Scientist: How does an antibody fit a surface that mixes acidic, basic and greasy side chains across helices and strands? The target is the His-Xaa-Ser system protein HxsD from Verrucomicrobiota.

Target sequence: MLSKFSIDYIVQPQHNVRVFTHYTDDPVEVEDFLMHLLVSRTRIVAIRHDSVALTGHQFDKLLKNAAERIASTLLRESLSLDAELVKLRFGFAA

Starting Fv: VH: QVQLVQSGAEVKKPGASVKVSCKAFGYTFDFYSIHWVRQAPGQGLEWVGWISPFSGYTRYAQKFQGRVTMTRDTSISTAYMELSRLRSDDTAVYYCARNLGPELIIIASWGQGTMVTVSS VL: DIQMTQSPSSVSASVGDRVTIACQASQYISDKLNWYQQRPGKAPQLLIYAADKLESGVPSRFSGSGSGTDFTLTINSLQPEDFATYYCQQNFGMPWTFGGGTKLEIK

Predicted structure:
Amino acid sequence: MLSKFSIDYIVQPQHNVRVFTHYTDDPVEVEDFLMHLLVSRTRIVAIRHDSVALTGHQFDKLLKNAAERIASTLLRESLSLDAELVKLRFGFAA
Amino acid sequence: QVQLVQSGAEVKKPGASVKVSCKAFGYTFDFYSIHWVRQAPGQGLEWVGWISPFSGYTRYAQKFQGRVTMTRDTSISTAYMELSRLRSDDTAVYYCARNLGPELIIIASWGQGTMVTVSS
Amino acid sequence: DIQMTQSPSSVSASVGDRVTIACQASQYISDKLNWYQQRPGKAPQLLIYAADKLESGVPSRFSGSGSGTDFTLTINSLQPEDFATYYCQQNFGMPWTFGGGTKLEIK
Repeated sequence: MLSKFSIDYIVQPQHNVRVFTHYTDDPVEVEDFLMHLLVSRTRIVAIRHDSVALTGHQFDKLLKNAAERIASTLLRESLSLDAELVKLRFGFAA
Repeated sequence: QVQLVQSGAEVKKPGASVKVSCKAFGYTFDFYSIHWVRQAPGQGLEWVGWISPFSGYTRYAQKFQGRVTMTRDTSISTAYMELSRLRSDDTAVYYCARNLGPELIIIASWGQGTMVTVSS
Repeated sequence: DIQMTQSPSSVSASVGDRVTIACQASQYISDKLNWYQQRPGKAPQLLIYAADKLESGVPSRFSGSGSGTDFTLTINSLQPEDFATYYCQQNFGMPWTFGGGTKLEIK
């Protein structure tokens, strides 16, 4: 049985440049993991849903959502604001 | 010099709750997920769940769903696991552990463990 | 849940011996198989991740192989500090699961 989602990414070498794959059935975990990849400045190769690579709008929307959550977190901490106030003040979704 | 320091041993009665803490040192706490793994005396390892300190996202093994809550306080680099409605078979050492890397969801650096004993 | 079956459950061996421990997954897990060592009274330590990648600081006498469902850990030229319990663990599908362990004892 294949997982519903998979994310291929490149890890900087300790020994070799290597493609890793993260598997999950939970779409919320997909966005959380993409946040981890962005903060580690890791190259994202592909995101798959039911073994089909996401492209165009689908791909961009997931990464945009992850990036906005990172920005929201940093702003909340730097400005000592609650999450809803950051969302309203800076116009972020989620 | 990654270090995870857990709170001390606990003795509880059946039906009570326990909250174990895990304070992180030597790395950026927000970027690495924290796993909780337990080990009953003389037994193997059992994954309880994990939390992403960055987002607060959690996943629990189904066996613990409804009884476990994992939280964190990023201002003091500390993760928590609370287990409620304790029973005698929850007696175990509870470990917190950090991922190998932010992008490497692999349990790597472990705390020293916290013994939780549930007895009447 | 993905069940992880280790064999043997225990093994007696002498310093200098070669030991092989098997781990089988109940379904396909790609290379998402990790190995841990646990010395008595200590927390587990990561030895090998992604089936065959040696963690930093782990001696080269440890090696891992396999993919899919069948995996092995090999310890060449056993040292006194290698007498411990070894666990395999899959991180392919939730919940993450460990094998039952293999206790390696001095003969």

Colleague: Every structure and binding effect here comes from computation, not measurement. HC and LC mark the binder's heavy and light chains, each numbered sequentially; unmarked residues are the target's.

Scientist: HC Phe54, in CDR-H2, rests against the target's Met35, Val39, Ile70 and Thr73. Does HC Phe54→Ala improve affinity?

Colleague: No, predicted affinity drops sharply, and no reliable pose emerges. A methyl group probably leaves that largely hydrophobic patch uncovered.

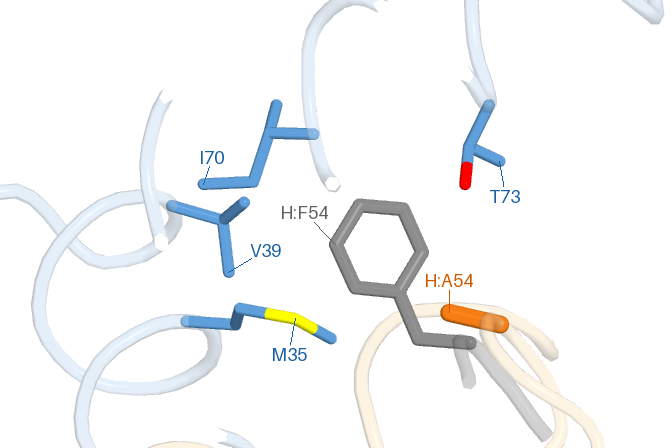
HC Phe54→Ala overlaid on the earlier pose, with the old side chain gray, the new orange, and target Met35, Val39, Ile70 and Thr73 blue. The close-ups each come from a single predicted structure, whose polar contacts are dashed; the text goes by what most predictions agree on, which may be fewer bonds.

Scientist: In CDR-H3, HC Glu103 lies against Tyr9 and makes a backbone hydrogen bond to it. What is the impact of HC Glu103→Tyr?

Colleague: Computed binding strength decreases greatly. The binder's placement becomes uncertain; perhaps the ring is too bulky.

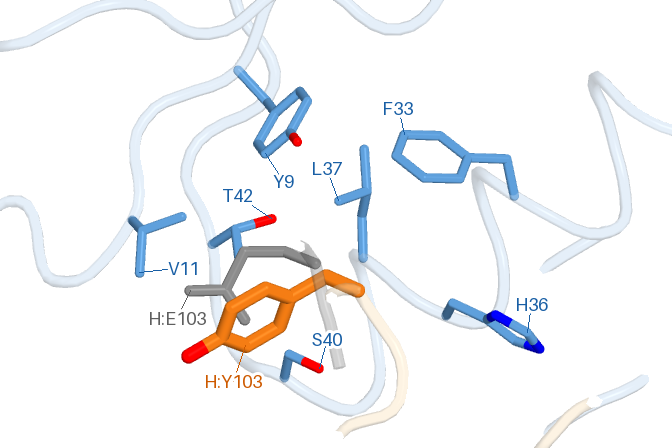
HC Glu103→Tyr among target Tyr9, Phe33, Leu37 and Ser40.

Scientist: Is binding lower or higher after HC Glu103→Lys, at that same Tyr9 contact?

Colleague: Much lower in the prediction, again without a dependable pose. Lysine is flexible, but its extra reach or reversed charge may not suit the site.

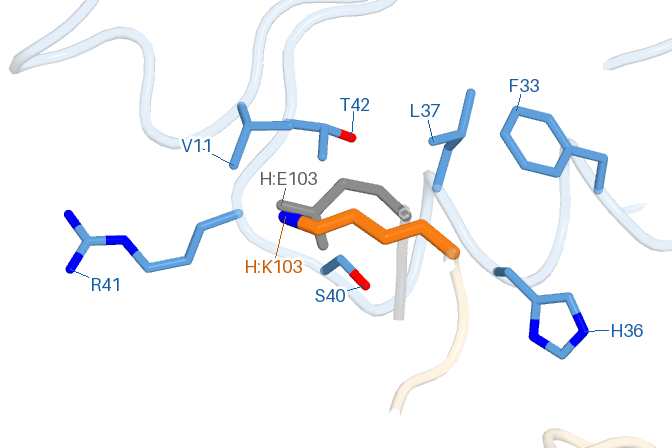
HC Glu103→Lys near target Val11, Ser40, Arg41 and Thr42.

Scientist: HC Asp30, in CDR-H1, sits near the similarly charged Glu77. What happens with HC Asp30→Leu?

Colleague: Modelled binding improves, and this variant becomes the incumbent, the design that later steps build on. Leucine only grazes Thr73, Leu74 and Glu77, so relief of repulsion is a likelier cause than packing.

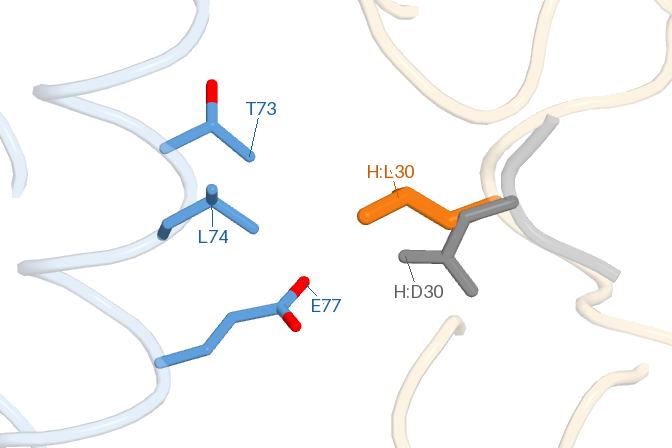
HC Asp30→Leu beside target Thr73, Leu74 and Glu77.

Scientist: Next door, HC Phe31 contacts Val39 and has a backbone hydrogen bond to His36. Could you tell me whether HC Phe31→Tyr improves affinity?

Colleague: No, predicted affinity is about steady, so the incumbent stays. Both contacts persist, and the hydroxyl seems to add little.

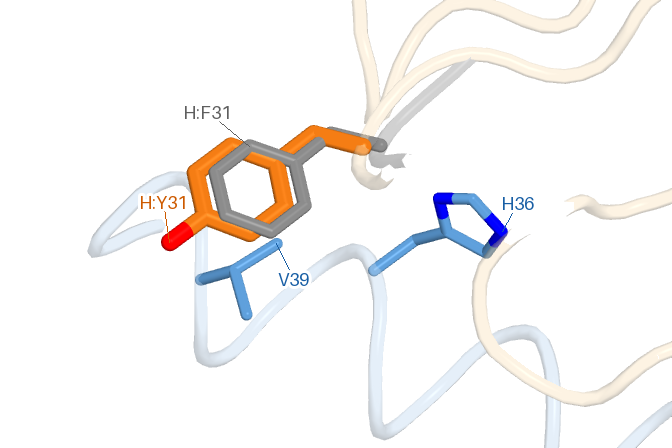
HC Phe31→Tyr with target His36 and Val39.

Scientist: In CDR-H2, HC Ser52 hydrogen-bonds to Asp32 and His36. HC Tyr57 bonds to Asp26 and Glu29 and also covers Val28 and Asp32. Identify the impact of HC Ser52→Leu/HC Tyr57→Phe.

Colleague: Predicted binding strength decreases steeply. Both new side chains still touch the helix, but their hydrogen bonds vanish, as does that of HC Phe31 to His36. Leaving acidic groups without hydroxyl partners is probably costly, though neither replacement can be blamed alone.

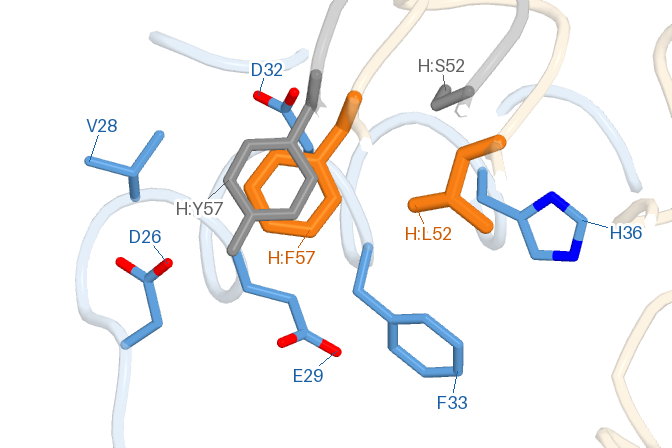
HC Ser52→Leu/HC Tyr57→Phe facing target Asp26, Glu29, Asp32 and His36.

Scientist: Back at the patch around Met35 and Val39, is binding lower or higher after HC Phe54→Asp?

Colleague: Far lower, as computed, with no trustworthy pose. Burying a carboxylate among nonpolar groups would likely cost it water without compensation.

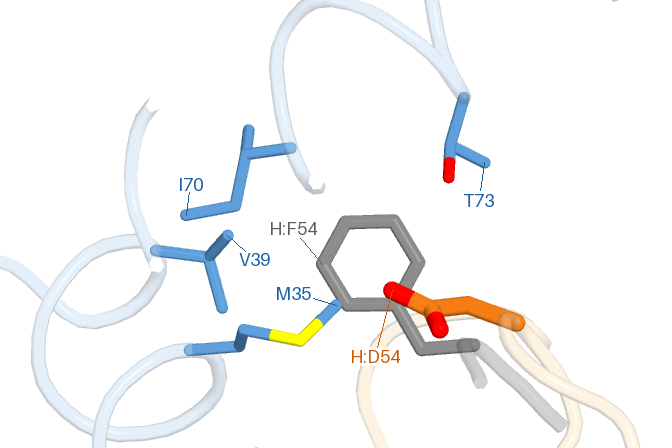
HC Phe54→Asp overlaid on the earlier pose, with target Met35, Val39, Ile70 and Thr73.

Scientist: HC Leu30 brushes Thr73, Leu74 and Glu77, while HC Ser55 hydrogen-bonds to Asp32 and touches Met35. What happens with HC Leu30→Lys/HC Ser55→Asn?

Colleague: Binding is expected to deteriorate badly, and the pose is unresolved. Lysine near Glu77 looks reasonable, so asparagine may crowd the serine's site, but this step cannot separate them.

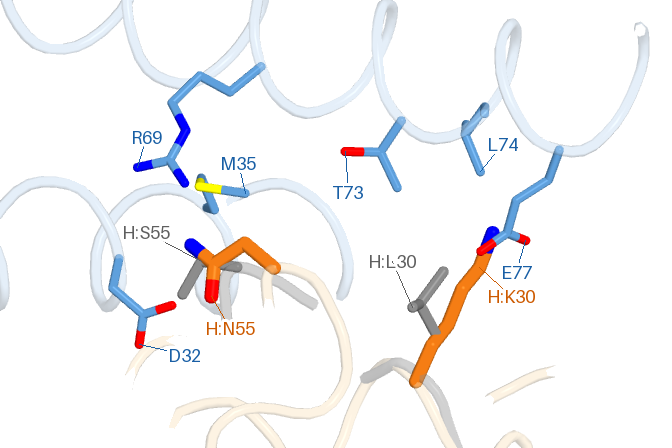
HC Leu30→Lys/HC Ser55→Asn overlaid on the earlier pose, near target Asp32, Met35, Arg69 and Glu77.

Scientist: Does HC Phe54→Tyr, at the ring touching Met35, Val39, Ile70 and Thr73, improve affinity?

Colleague: No, modelled affinity drops. Tyrosine hydrogen-bonds to the backbone of Arg69 and Ile70 but loses Val39. Those bonds may not repay burying a hydroxyl and shifting the ring.

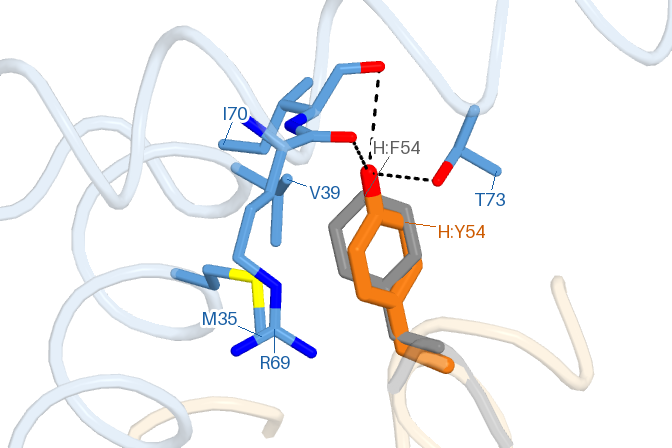
HC Phe54→Tyr with target Met35, Val39, Arg69 and Ile70.

Scientist: Returning to the glutamate against Tyr9, how does HC Glu103→Asp affect binding strength?

Colleague: It decreases greatly in the prediction. Aspartate keeps the backbone bond, trades packing against Tyr9 for Val11, and hydrogen-bonds to Ser40 and Thr42. These contacts don't explain so large a loss, but charge alone seems insufficient.

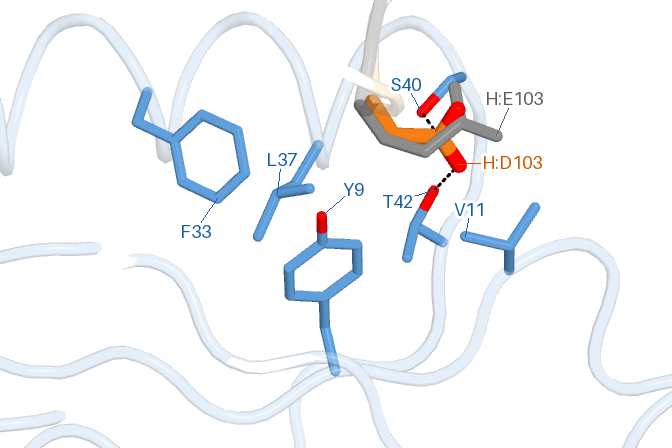
HC Glu103→Asp among target Tyr9, Val11, Ser40 and Thr42.

Scientist: LC Lys53, in CDR-L2, lies against Arg18, another positive charge. Is binding lower or higher after LC Lys53→Glu?

Colleague: Higher, by prediction, making this the incumbent. Glutamate forms a salt bridge with Arg18 and touches Pro13, while LC Ala50 gains contacts with Arg18 and Phe20. Turning repulsion into attraction probably draws the loop in.

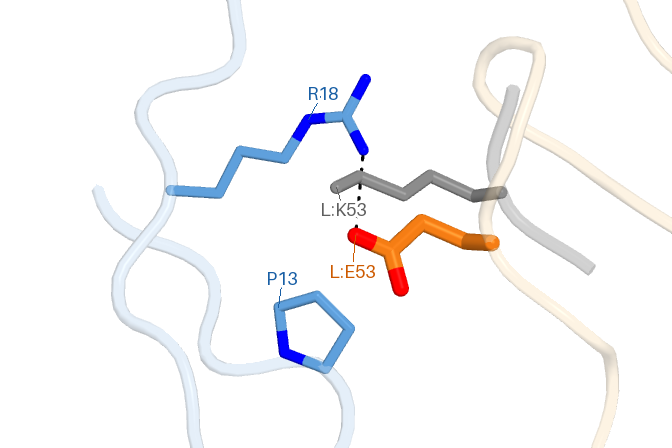
LC Lys53→Glu beside target Pro13 and Arg18.

Scientist: HC Tyr32 just reaches His36, and LC Ala50 meets Phe20 and makes a backbone hydrogen bond to Arg18. What happens with HC Tyr32→Arg/LC Ala50→Phe?

Colleague: Computed binding deteriorates severely. Arginine finds no lasting partner, and phenylalanine keeps Phe20 but loses the Arg18 bond. Added bulk may displace the loop, though either replacement could be responsible.

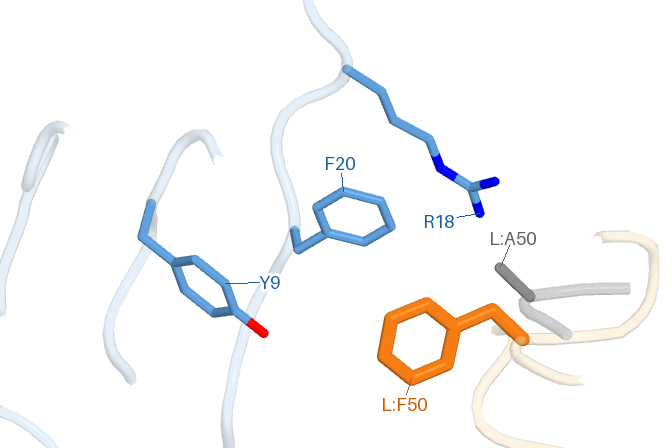
LC Ala50→Phe near target Tyr9, Arg18 and Phe20.

Scientist: At that light His36 contact, does HC Tyr32→Phe alone improve affinity?

Colleague: No, expected affinity is roughly steady, and the incumbent stands. The ring still skims His36, suggesting the hydroxyl matters little.

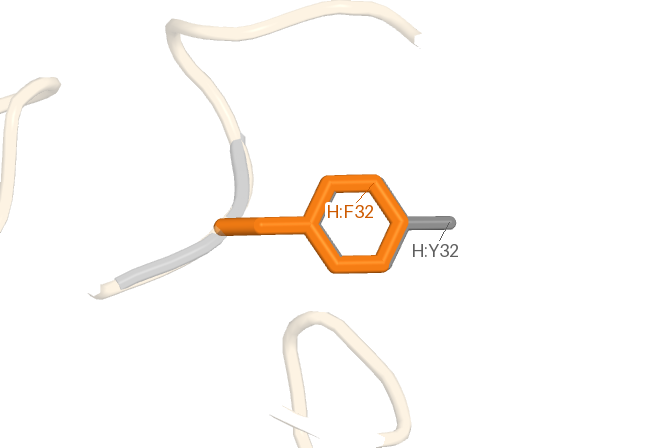
HC Tyr32→Phe, with no target residue close enough to draw.

Scientist: HC Phe54 now touches Met35, His36, Val39, Ile70 and Thr73; HC Ile105, in CDR-H3, touches His22 and Phe33. Identify the impact of HC Phe54→Leu/HC Ile105→Pro.

Colleague: Predicted binding strength increases, and both enter the incumbent. Leucine keeps Met35, His36 and Val39, proline keeps Phe33, and HC Ser52 loses its His36 bond. Shrinking contacts don't explain a gain. Proline may stiffen the loop while leucine preserves hydrophobic cover, but neither earns separate credit.

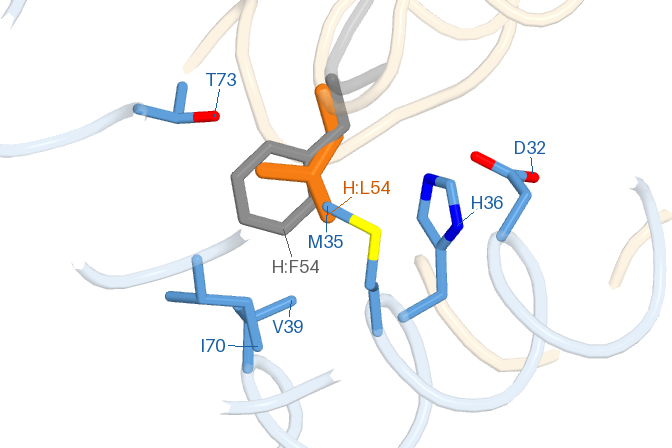
HC Phe54→Leu with target Met35, His36, Val39, Ile70 and Thr73.

Scientist: HC Ser55 hydrogen-bonds to Asp32, nestles against Met35 and has a backbone bond to Arg69. Is binding lower or higher after HC Ser55→Lys?

Colleague: Much lower, as modelled, with no settled pose. Despite the nearby acid, lysine may be too long or repelled by Arg69. A size limit would also fit the earlier asparagine result.

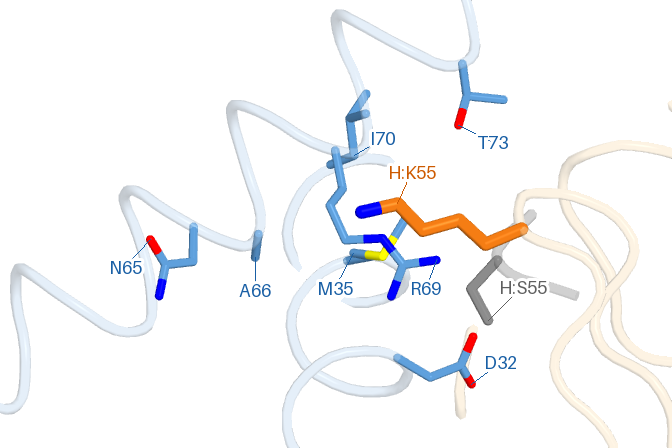
HC Ser55→Lys overlaid on the earlier pose, near target Asp32, Met35 and Arg69.

Scientist: HC Leu104, in CDR-H3, leans on Phe20. What happens with HC Leu104→Val?

Colleague: Binding is predicted to deteriorate. Valine loses Phe20 and only brushes Tyr9. It is probably too short, and contacts gained elsewhere with His36 and Leu37 don't compensate.

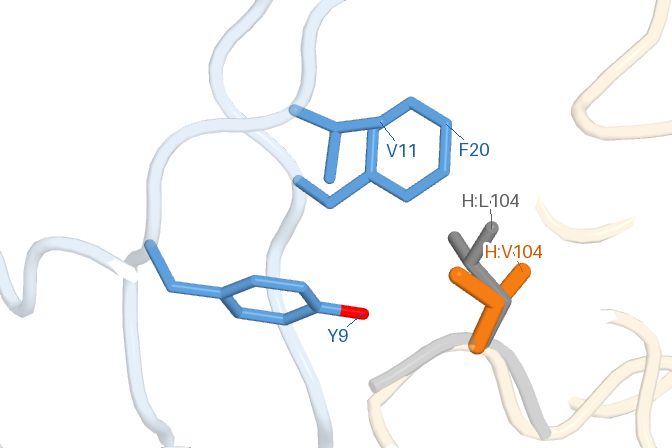
HC Leu104→Val beside target Tyr9, Val11 and Phe20.

Scientist: LC Asp52, in CDR-L2, forms a salt bridge with Arg18. Does LC Asp52→His improve affinity?

Colleague: No, computed affinity is essentially steady, so aspartate stays. Histidine hydrogen-bonds to Arg18, while LC Ala50 loses its bond there. The neighboring acids may make this salt bridge dispensable.

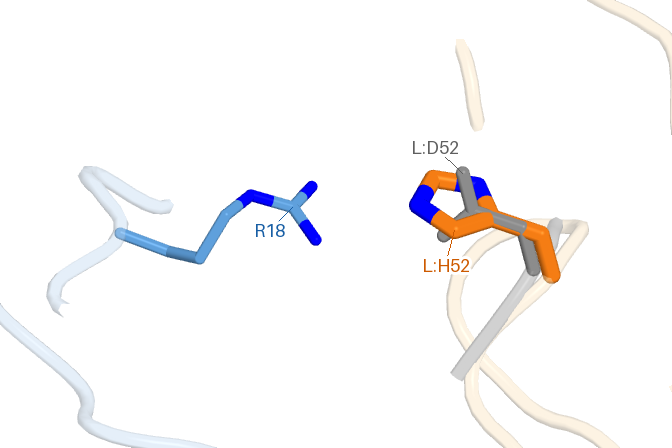
LC Asp52→His next to target Arg18.

Scientist: Which design ranks best overall?

Colleague: The one carrying HC Asp30→Leu/HC Phe54→Leu/HC Ile105→Pro/LC Lys53→Glu. Its predicted binding is far better than the start's, with a confidently modelled interface.

Its sequence: VH: QVQLVQSGAEVKKPGASVKVSCKAFGYTFLFYSIHWVRQAPGQGLEWVGWISPLSGYTRYAQKFQGRVTMTRDTSISTAYMELSRLRSDDTAVYYCARNLGPELPIIASWGQGTMVTVSS VL: DIQMTQSPSSVSASVGDRVTIACQASQYISDKLNWYQQRPGKAPQLLIYAADELESGVPSRFSGSGSGTDFTLTINSLQPEDFATYYCQQNFGMPWTFGGGTKLEIK

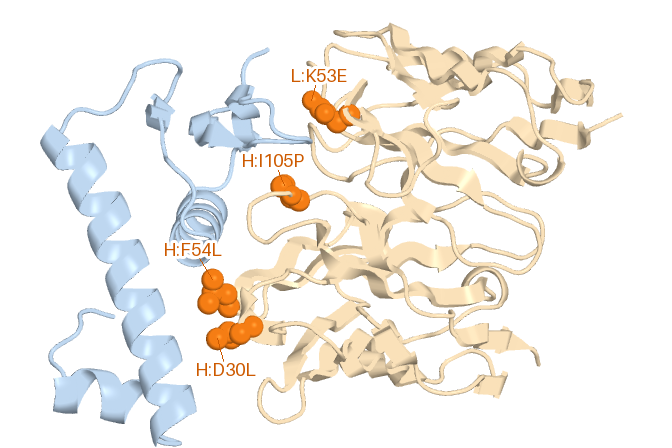
The final complex, with the target pale blue, the binder pale orange and side chains that differ from the start as orange spheres.

Scientist: So what does this target want from a binder?

Colleague: The predictions favor hydrophobic cover for Met35 and Val39 from leucine or phenylalanine at HC 54, with leucine's reach at HC 104 for Phe20. Proline at HC 105 meets Phe33 and is favored together with HC Leu54. The acidic patch of Asp26, Glu29 and Asp32 appears to suit hydroxyls, from HC Ser52, HC Ser55 and HC Tyr57, alongside a salt bridge from HC Arg59. Glutamate is preferred at HC 103 against Tyr9 and at LC 53 against Arg18.

They disfavor like charges facing Glu77 or Arg18, tiny or polar residues at HC 54, a shorter side chain at HC 103 or HC 104, and probably extra bulk at HC 55.